The target is a bacterial HEPN domain-containing protein: MKEFAATEWQRALRTLASGSQLVDTDPDSAASRAYYAAFHALTALFALRGQTFSKHSALRGALHRELIKTGQWSADIGRSYDFLIDMRETGDYGGLISVSQNDAGMALAKAESIIEAVKQYCPEFA

The starting binder is a nanobody: QVQLQESGGGLVQAGGSLRLSCAASGSSISSLTAGWYRQAPGKQREFVAISYLEAKIYAGSVKGRFTISRDNAKNTVYLQMNSLEPEDTAVYYCNVGDRYVQYWGQGTQVTVSA

Structure prediction before any mutation:
């Protein structure tokens, strides 16, 4: 669990860094990477708590139930994760709407806010 | 409805500094993503910096030289630009928004001479 959590944490950081380079040239990919950066960071946090998930929806549920509804994290963080889910669906699904440069930038800033919340919550990742 | 007014642009020599301000009116922007973009003549608009809550994301070309900040009491976003280079010459645009609505300022010219 600790090794898995450390691997997921490093993947979150690398994914955010790579997504940040794509805002101007490939906003769809930037938004997708913002989502996965946050997903990997939360996966690392829950792995340290002995929890793993087979579905993305189960991870989202655990975030809201265990960190948002309990008041440990502000509701803004929960809304940020939900925004990232929506942006990934927009960028990945193939509705005829692509992610804008601004949407990609918003996604990356929100992913960074989630990564900061995990870092503060988990001294192992400082 | 939010309206944005940029200020602080101008002509500066390379190595100098400028501070851009973006004053918002109409409603509070404290819960919105806010950022700066720039467009040089003949080029596509490029991302400069974005702020959301305490999080800040910078384009690689400006990281370490530019700092985005907010004053929520004044409903204002700032861009502190240090160590300016001629390639920083552009019109700088303030942007705030959420998923469904985006607001843009009219832009402020920054010109950096060699």

The site is mostly helical. The nanobody's CDR2 lies against target residues Asp76, Ser80 and the stretch from Gly105 to Ser113. CDR1 meets Met106, and CDR3 reaches Phe83, Asp86 and Asn102. The framework touches Gln101, Asn102 and the loop residues Val23 and Asp24.

All structures and binding effects here are predicted by computation, not measured. Numbering runs sequentially along each chain, without an antibody scheme. Substitutions are always in the binder, and the partners they touch belong to the target. Each design is compared with the template, the best design so far.

What do Ile50 to Ala and Ile57 to Leu do in CDR2? Ile50 rests on target Gly105 and Ala109, and Ile57 on Leu108, Ala109 and Glu112. The modelled interface improves, and this design becomes the template. Ala50 only grazes its partners, and Leu57 keeps just Leu108. Binder Gln102 gains a hydrogen bond to target Asp103, while Tyr37, Tyr52 and Asn95 lose theirs. These contacts do not explain the gain, though less bulk may ease the fit against the helix.

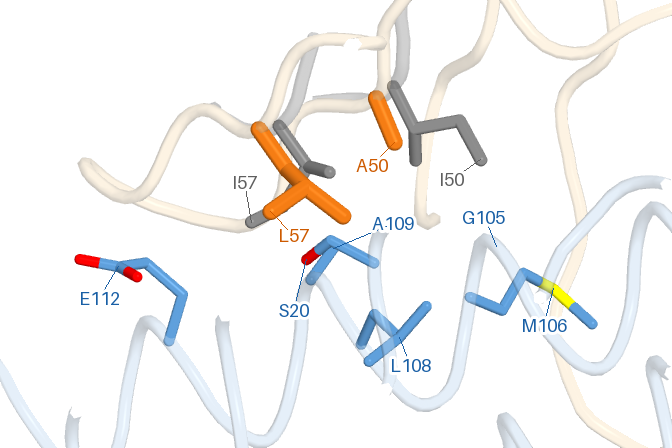
Ile50 to Ala and Ile57 to Leu near Gly105, Leu108, Ala109 and Glu112, with old side chains gray, new ones orange and target residues blue. The close-ups each come from a single predicted structure, whose polar contacts are dashed; the text counts only contacts that most of the models share.

How does the template respond to Thr33 to Ala with Tyr52 to Gly? Thr33, in CDR1, touches target Met106, and Tyr52 covers Ala109 and Lys110. The predicted effect is strongly negative. No reliable binding arrangement emerges, perhaps because both substitutions strip away contact surface.

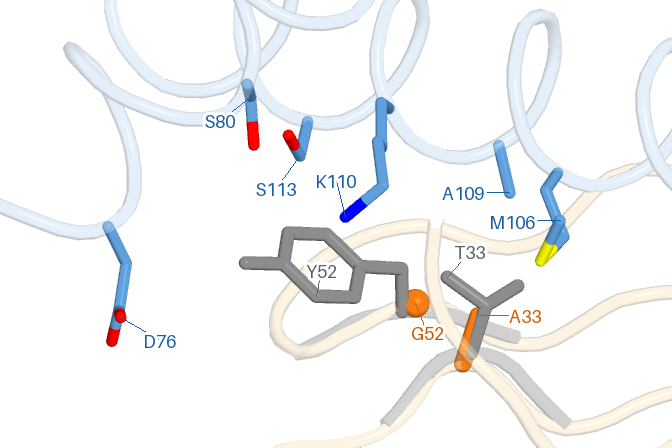
Thr33 to Ala and Tyr52 to Gly, overlaid on the template's pose near Met106, Ala109 and Lys110.

What about Ser51 to Asp with Ala55 to Met, both in CDR2? Ser51 brushes target Ala109, and Ala55 sits against Glu112 and Ser113. The pair is predicted to be very damaging, and the binder's placement becomes uncertain. Aspartate may be costly to shield from water, or methionine may crowd the helix.

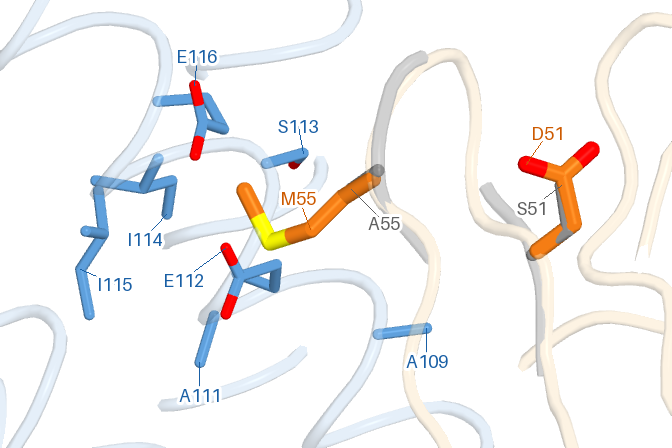
Ser51 to Asp and Ala55 to Met, overlaid on the template's pose near Ala109, Glu112 and Ser113.

Can Tyr52 to Asp be combined with Asn95 to Leu? Tyr52 lies over target Ala109 and Lys110, while Asn95, in CDR3, lightly touches Asn102. The modelled interface deteriorates sharply, leaving no dependable pose. A charge near Lys110 may be a poor replacement for a ring, but Leu95 could also be responsible.

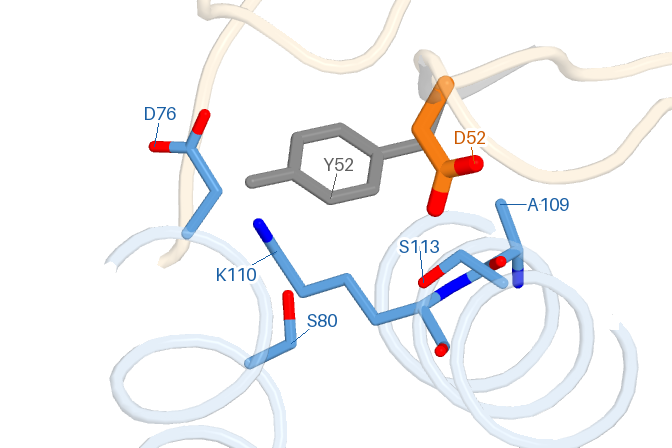
Tyr52 to Asp, overlaid on the template's pose near Asp76, Ala109 and Lys110.

What follows from Thr33 to Gly alone? The threonine leans on target Met106. This substitution is predicted to destabilize the complex greatly. Gly33 hardly reaches the methionine, which suggests that this small contact matters, although glycine may also loosen CDR1.

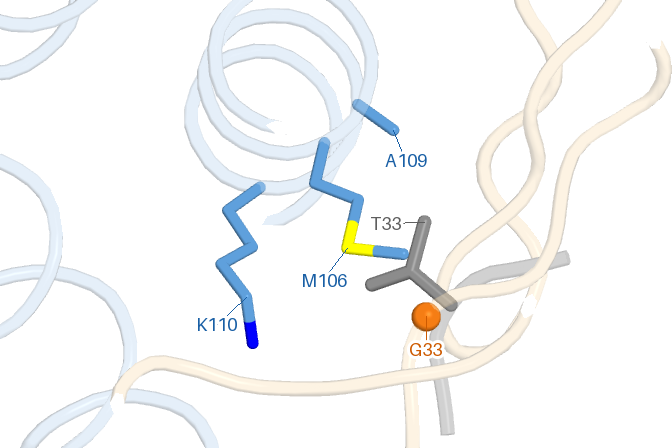
Thr33 to Gly beside Met106, Ala109 and Lys110.

How do Ala55 to Ile and Arg99 to Phe fare? Ala55 meets target Glu112 and Ser113. Arg99, in CDR3, lies along Phe83, Asp86 and Met87 and forms a salt bridge with Asp86. The predicted effect is severely negative, with no trustworthy pose. Phenylalanine cannot make that salt bridge, and branched isoleucine may fit badly; either could account for the loss.

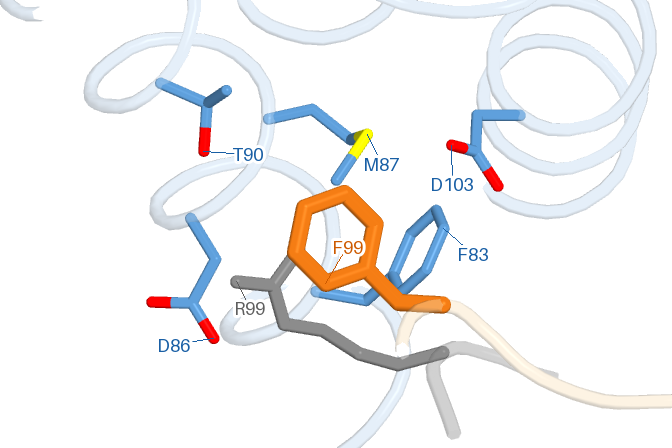
Arg99 to Phe near Phe83, Asp86 and Met87.

What happens with Gly97 to His in CDR3? The glycine makes only faint contact with target Met106. The modelled interface deteriorates greatly. The binder adopts a different pose, with His97 against Ser20, Val23 and Leu108, so the original arrangement probably lacks room for the ring.

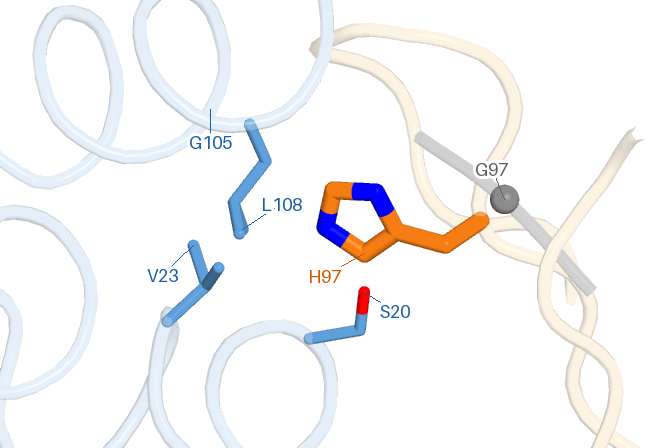
Gly97 to His near Ser20, Val23 and Leu108, with the old binder overlaid on the new pose.

And Gly97 to Trp together with Gln102 to Glu? Gly97 skims target Met106, and binder Gln102 hydrogen-bonds to target Asn102 and Asp103. The combination is predicted to be highly damaging, and its position on the target is unresolved. A ring at 97 may again be too large, and glutamate could repel Asp103.

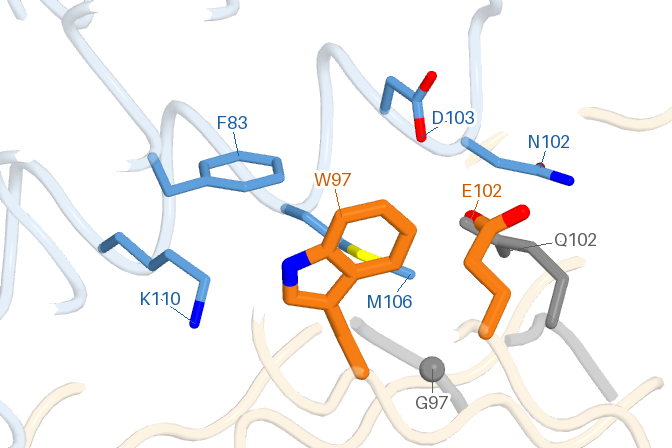
Gly97 to Trp and Gln102 to Glu near target Asn102, Asp103 and Met106.

What does Leu57 to Ile, a return to the starting residue, do? Leu57 rests on target Leu108. The substitution is predicted to be advantageous and enters the template. Ile57 reaches Leu16, Ser20, Leu108 and Ala109, so its branching seems to suit this largely hydrophobic patch. The template now differs from the start only by Ala50, which isolates that substitution as a predicted gain.

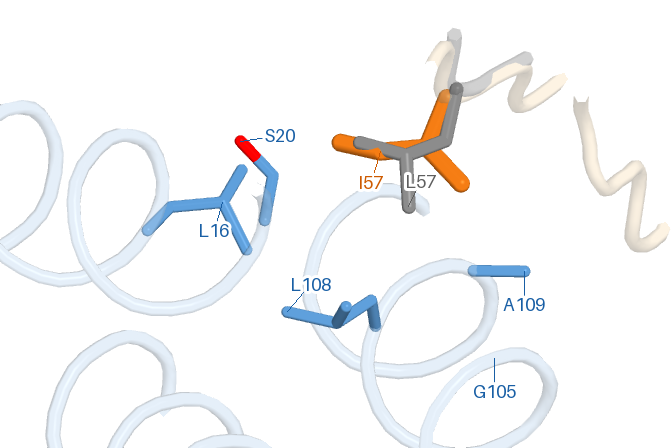
Leu57 to Ile among Leu16, Ser20, Leu108 and Ala109.

How do Tyr52 to Gln and Ile57 to Met compare? Tyr52 covers target Ala109 and Lys110, and Ile57 fills the patch around Leu16 and Leu108. Together they are predicted to destabilize the complex severely, and no clear pose is found. Both replace a well-defined shape with a flexible chain, which may fit less snugly.

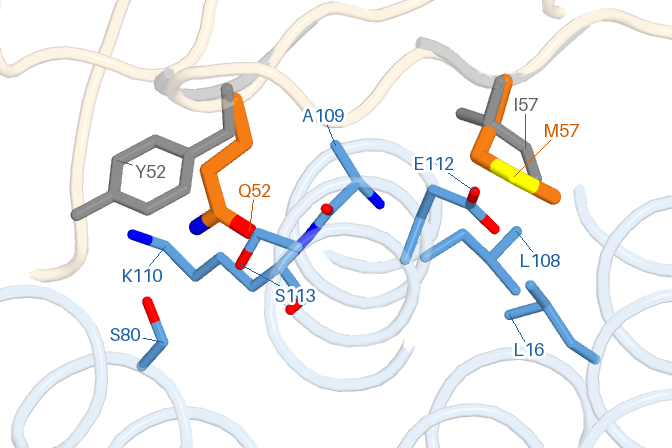
Tyr52 to Gln and Ile57 to Met, overlaid on the template's pose near Leu16, Leu108, Ala109 and Lys110.

What comes of Thr33 to Ile with Ala55 to Gly? Thr33 contacts target Met106, and Ala55 contacts Glu112 and Ser113. The predicted effect is negative. Ile33 keeps Met106 and adds Lys110, while Gly55 only skims the helix. Binder Leu53 and Glu54 gain contacts with Ser113 and Glu116, and Tyr37 trades packing against Asn102 for a hydrogen bond. The contacts offer no clear cause.

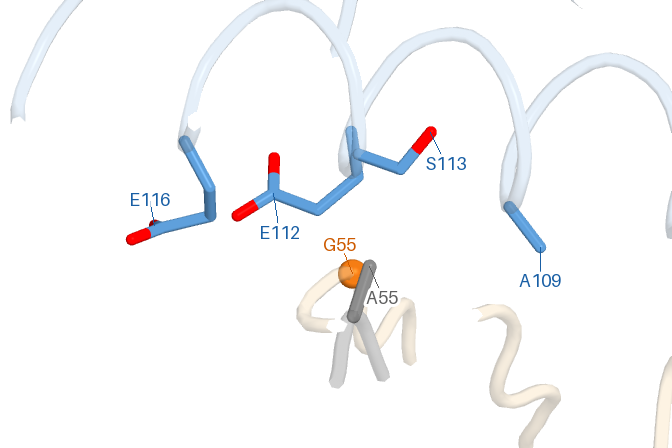
Ala55 to Gly beside Ala109, Glu112, Ser113 and Glu116.

What do Ser51 to Leu and Tyr52 to Trp bring? Ser51 grazes target Ala109, and Tyr52 lies on Ala109 and Lys110. The modelled interface improves, and both substitutions join the template. Trp52 keeps those partners, adds Asp76 and hydrogen-bonds to Ser80. Binder Leu53 also meets Asp76, while Leu51 stays marginal. The broader ring, with its NH donor, is the likelier cause, though neither substitution is tested alone.

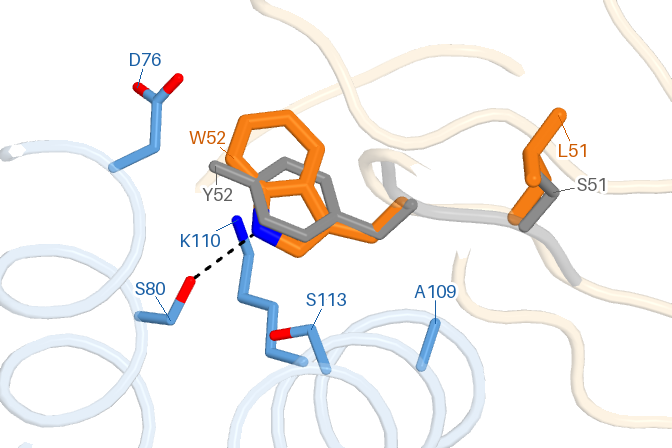
Ser51 to Leu and Tyr52 to Trp near Asp76, Ser80, Ala109 and Lys110.

What is the effect of Leu51 to Trp with Glu54 to Asn? Leu51 brushes target Ala109, and Glu54 has no lasting partner. The pair is predicted to be very damaging. Trp51 still only grazes Ala109, and Asn54 just reaches Glu116 and Gln120. Binder Leu53 gains Ile77, but Ile57 loses Leu16. Such modest changes hardly explain the drop, though CDR2 may be distorted.

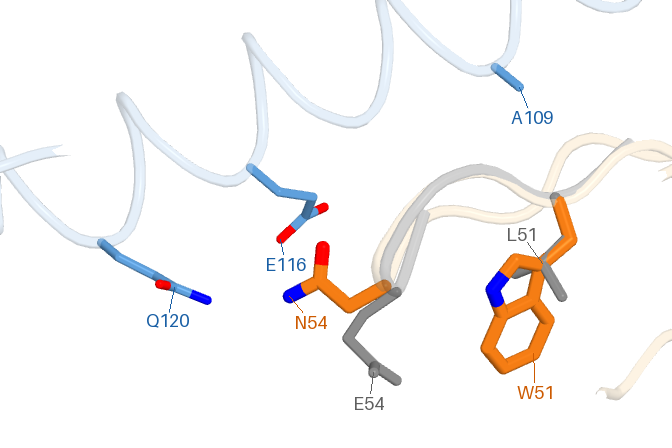
Leu51 to Trp and Glu54 to Asn near Ala109, Glu116 and Gln120.

Where do Trp52 to Tyr and Ala55 to Gly lead? Trp52 spans target Asp76, Ser80, Ala109 and Lys110, and Ala55 meets Glu112 and Ser113. The modelled interface deteriorates sharply, with no reliable placement. Tyrosine serves in earlier templates, but may hold too little alongside Leu51 and a flexible Gly55.

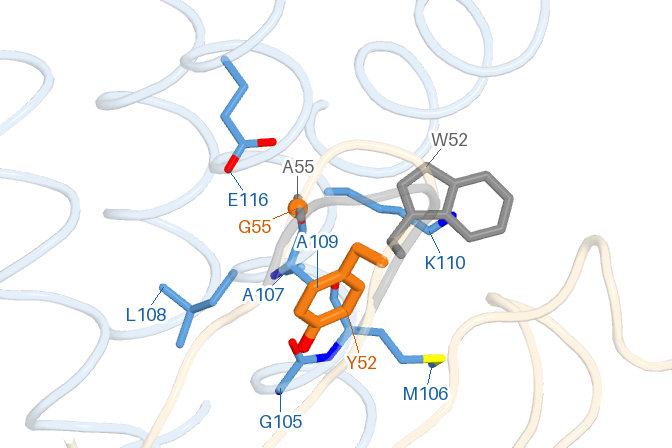
Trp52 to Tyr and Ala55 to Gly, overlaid on the template's pose near Ala109, Lys110 and Glu116.

What does Ala55 to Gly do by itself? The alanine's methyl group sits by target Glu112 and Ser113. The substitution is predicted to be tolerated, with essentially no change, and the template keeps alanine. Gly55 makes only light contact, but binder Leu53 gains Ile77 and Ser113, perhaps compensating. This points to the loss of Trp52 as the previous design's problem, at least when paired with Gly55.

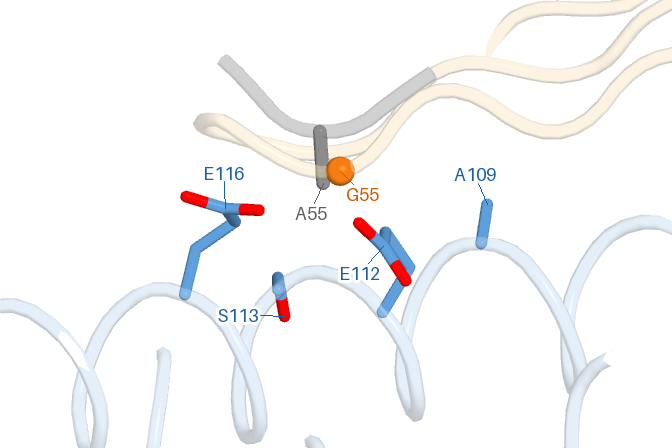
Ala55 to Gly near Ala109, Glu112 and Ser113.

How does Ala55 to His work with Gln102 to Asn? Ala55 touches target Glu112 and Ser113, and binder Gln102 hydrogen-bonds to target Asn102. The predicted effect is negative. His55 keeps both partners and adds Glu116, and the shorter amide at 102 retains the hydrogen bond. Crowding or a strained bond is possible, but the contacts do not settle it.

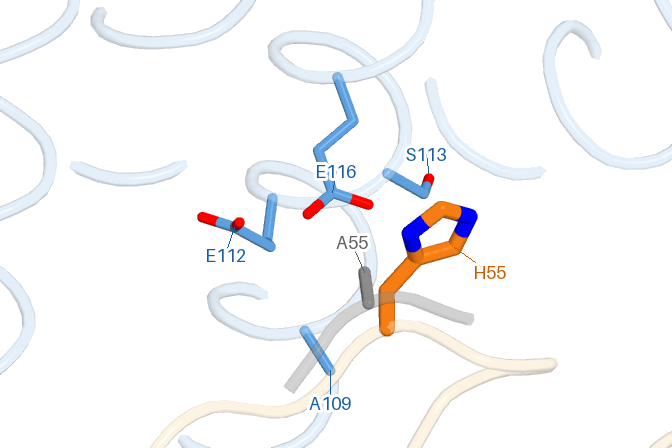
Ala55 to His beside Glu112, Ser113 and Glu116.

The best design carries Ile50 to Ala, Ser51 to Leu and Tyr52 to Trp. Its interface is modelled with confidence and is predicted to be far better than the starting one.

Its sequence is: QVQLQESGGGLVQAGGSLRLSCAASGSSISSLTAGWYRQAPGKQREFVAALWLEAKIYAGSVKGRFTISRDNAKNTVYLQMNSLEPEDTAVYYCNVGDRYVQYWGQGTQVTVSA

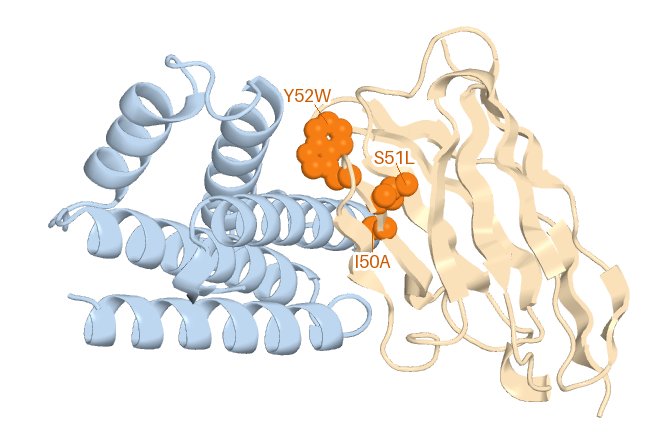
The whole final complex, with the target pale blue, the binder pale orange and side chains that differ from the start as orange spheres.

For this target, the predictions favor a CDR2 shaped to the helices. They favor alanine over isoleucine at binder position 50, and isoleucine at 57 against target Leu16 and Leu108. Tryptophan at 52, accompanied by Leu51, covers Ala109 and Lys110 and bonds to Ser80. Position 55 does best small, as alanine or glycine. Outside CDR2, the predictions favor Thr33 on Met106 and glycine at 97.

The best design also keeps the salt bridge from Arg99 to target Asp86 and the hydrogen bond from binder Gln102 to target Asn102, though neither is tested alone. Framework residues Tyr37, Arg45, Phe47 and Trp104, never varied, hold target Gln101, Asn102, Val23 and Asp24.

The clearest things to avoid are glycine at 33 and a ring at 97. Paired substitutions also caution against nonaromatic residues at 52, bulk at 55, aspartate or tryptophan at 51, and removing the charge at 99.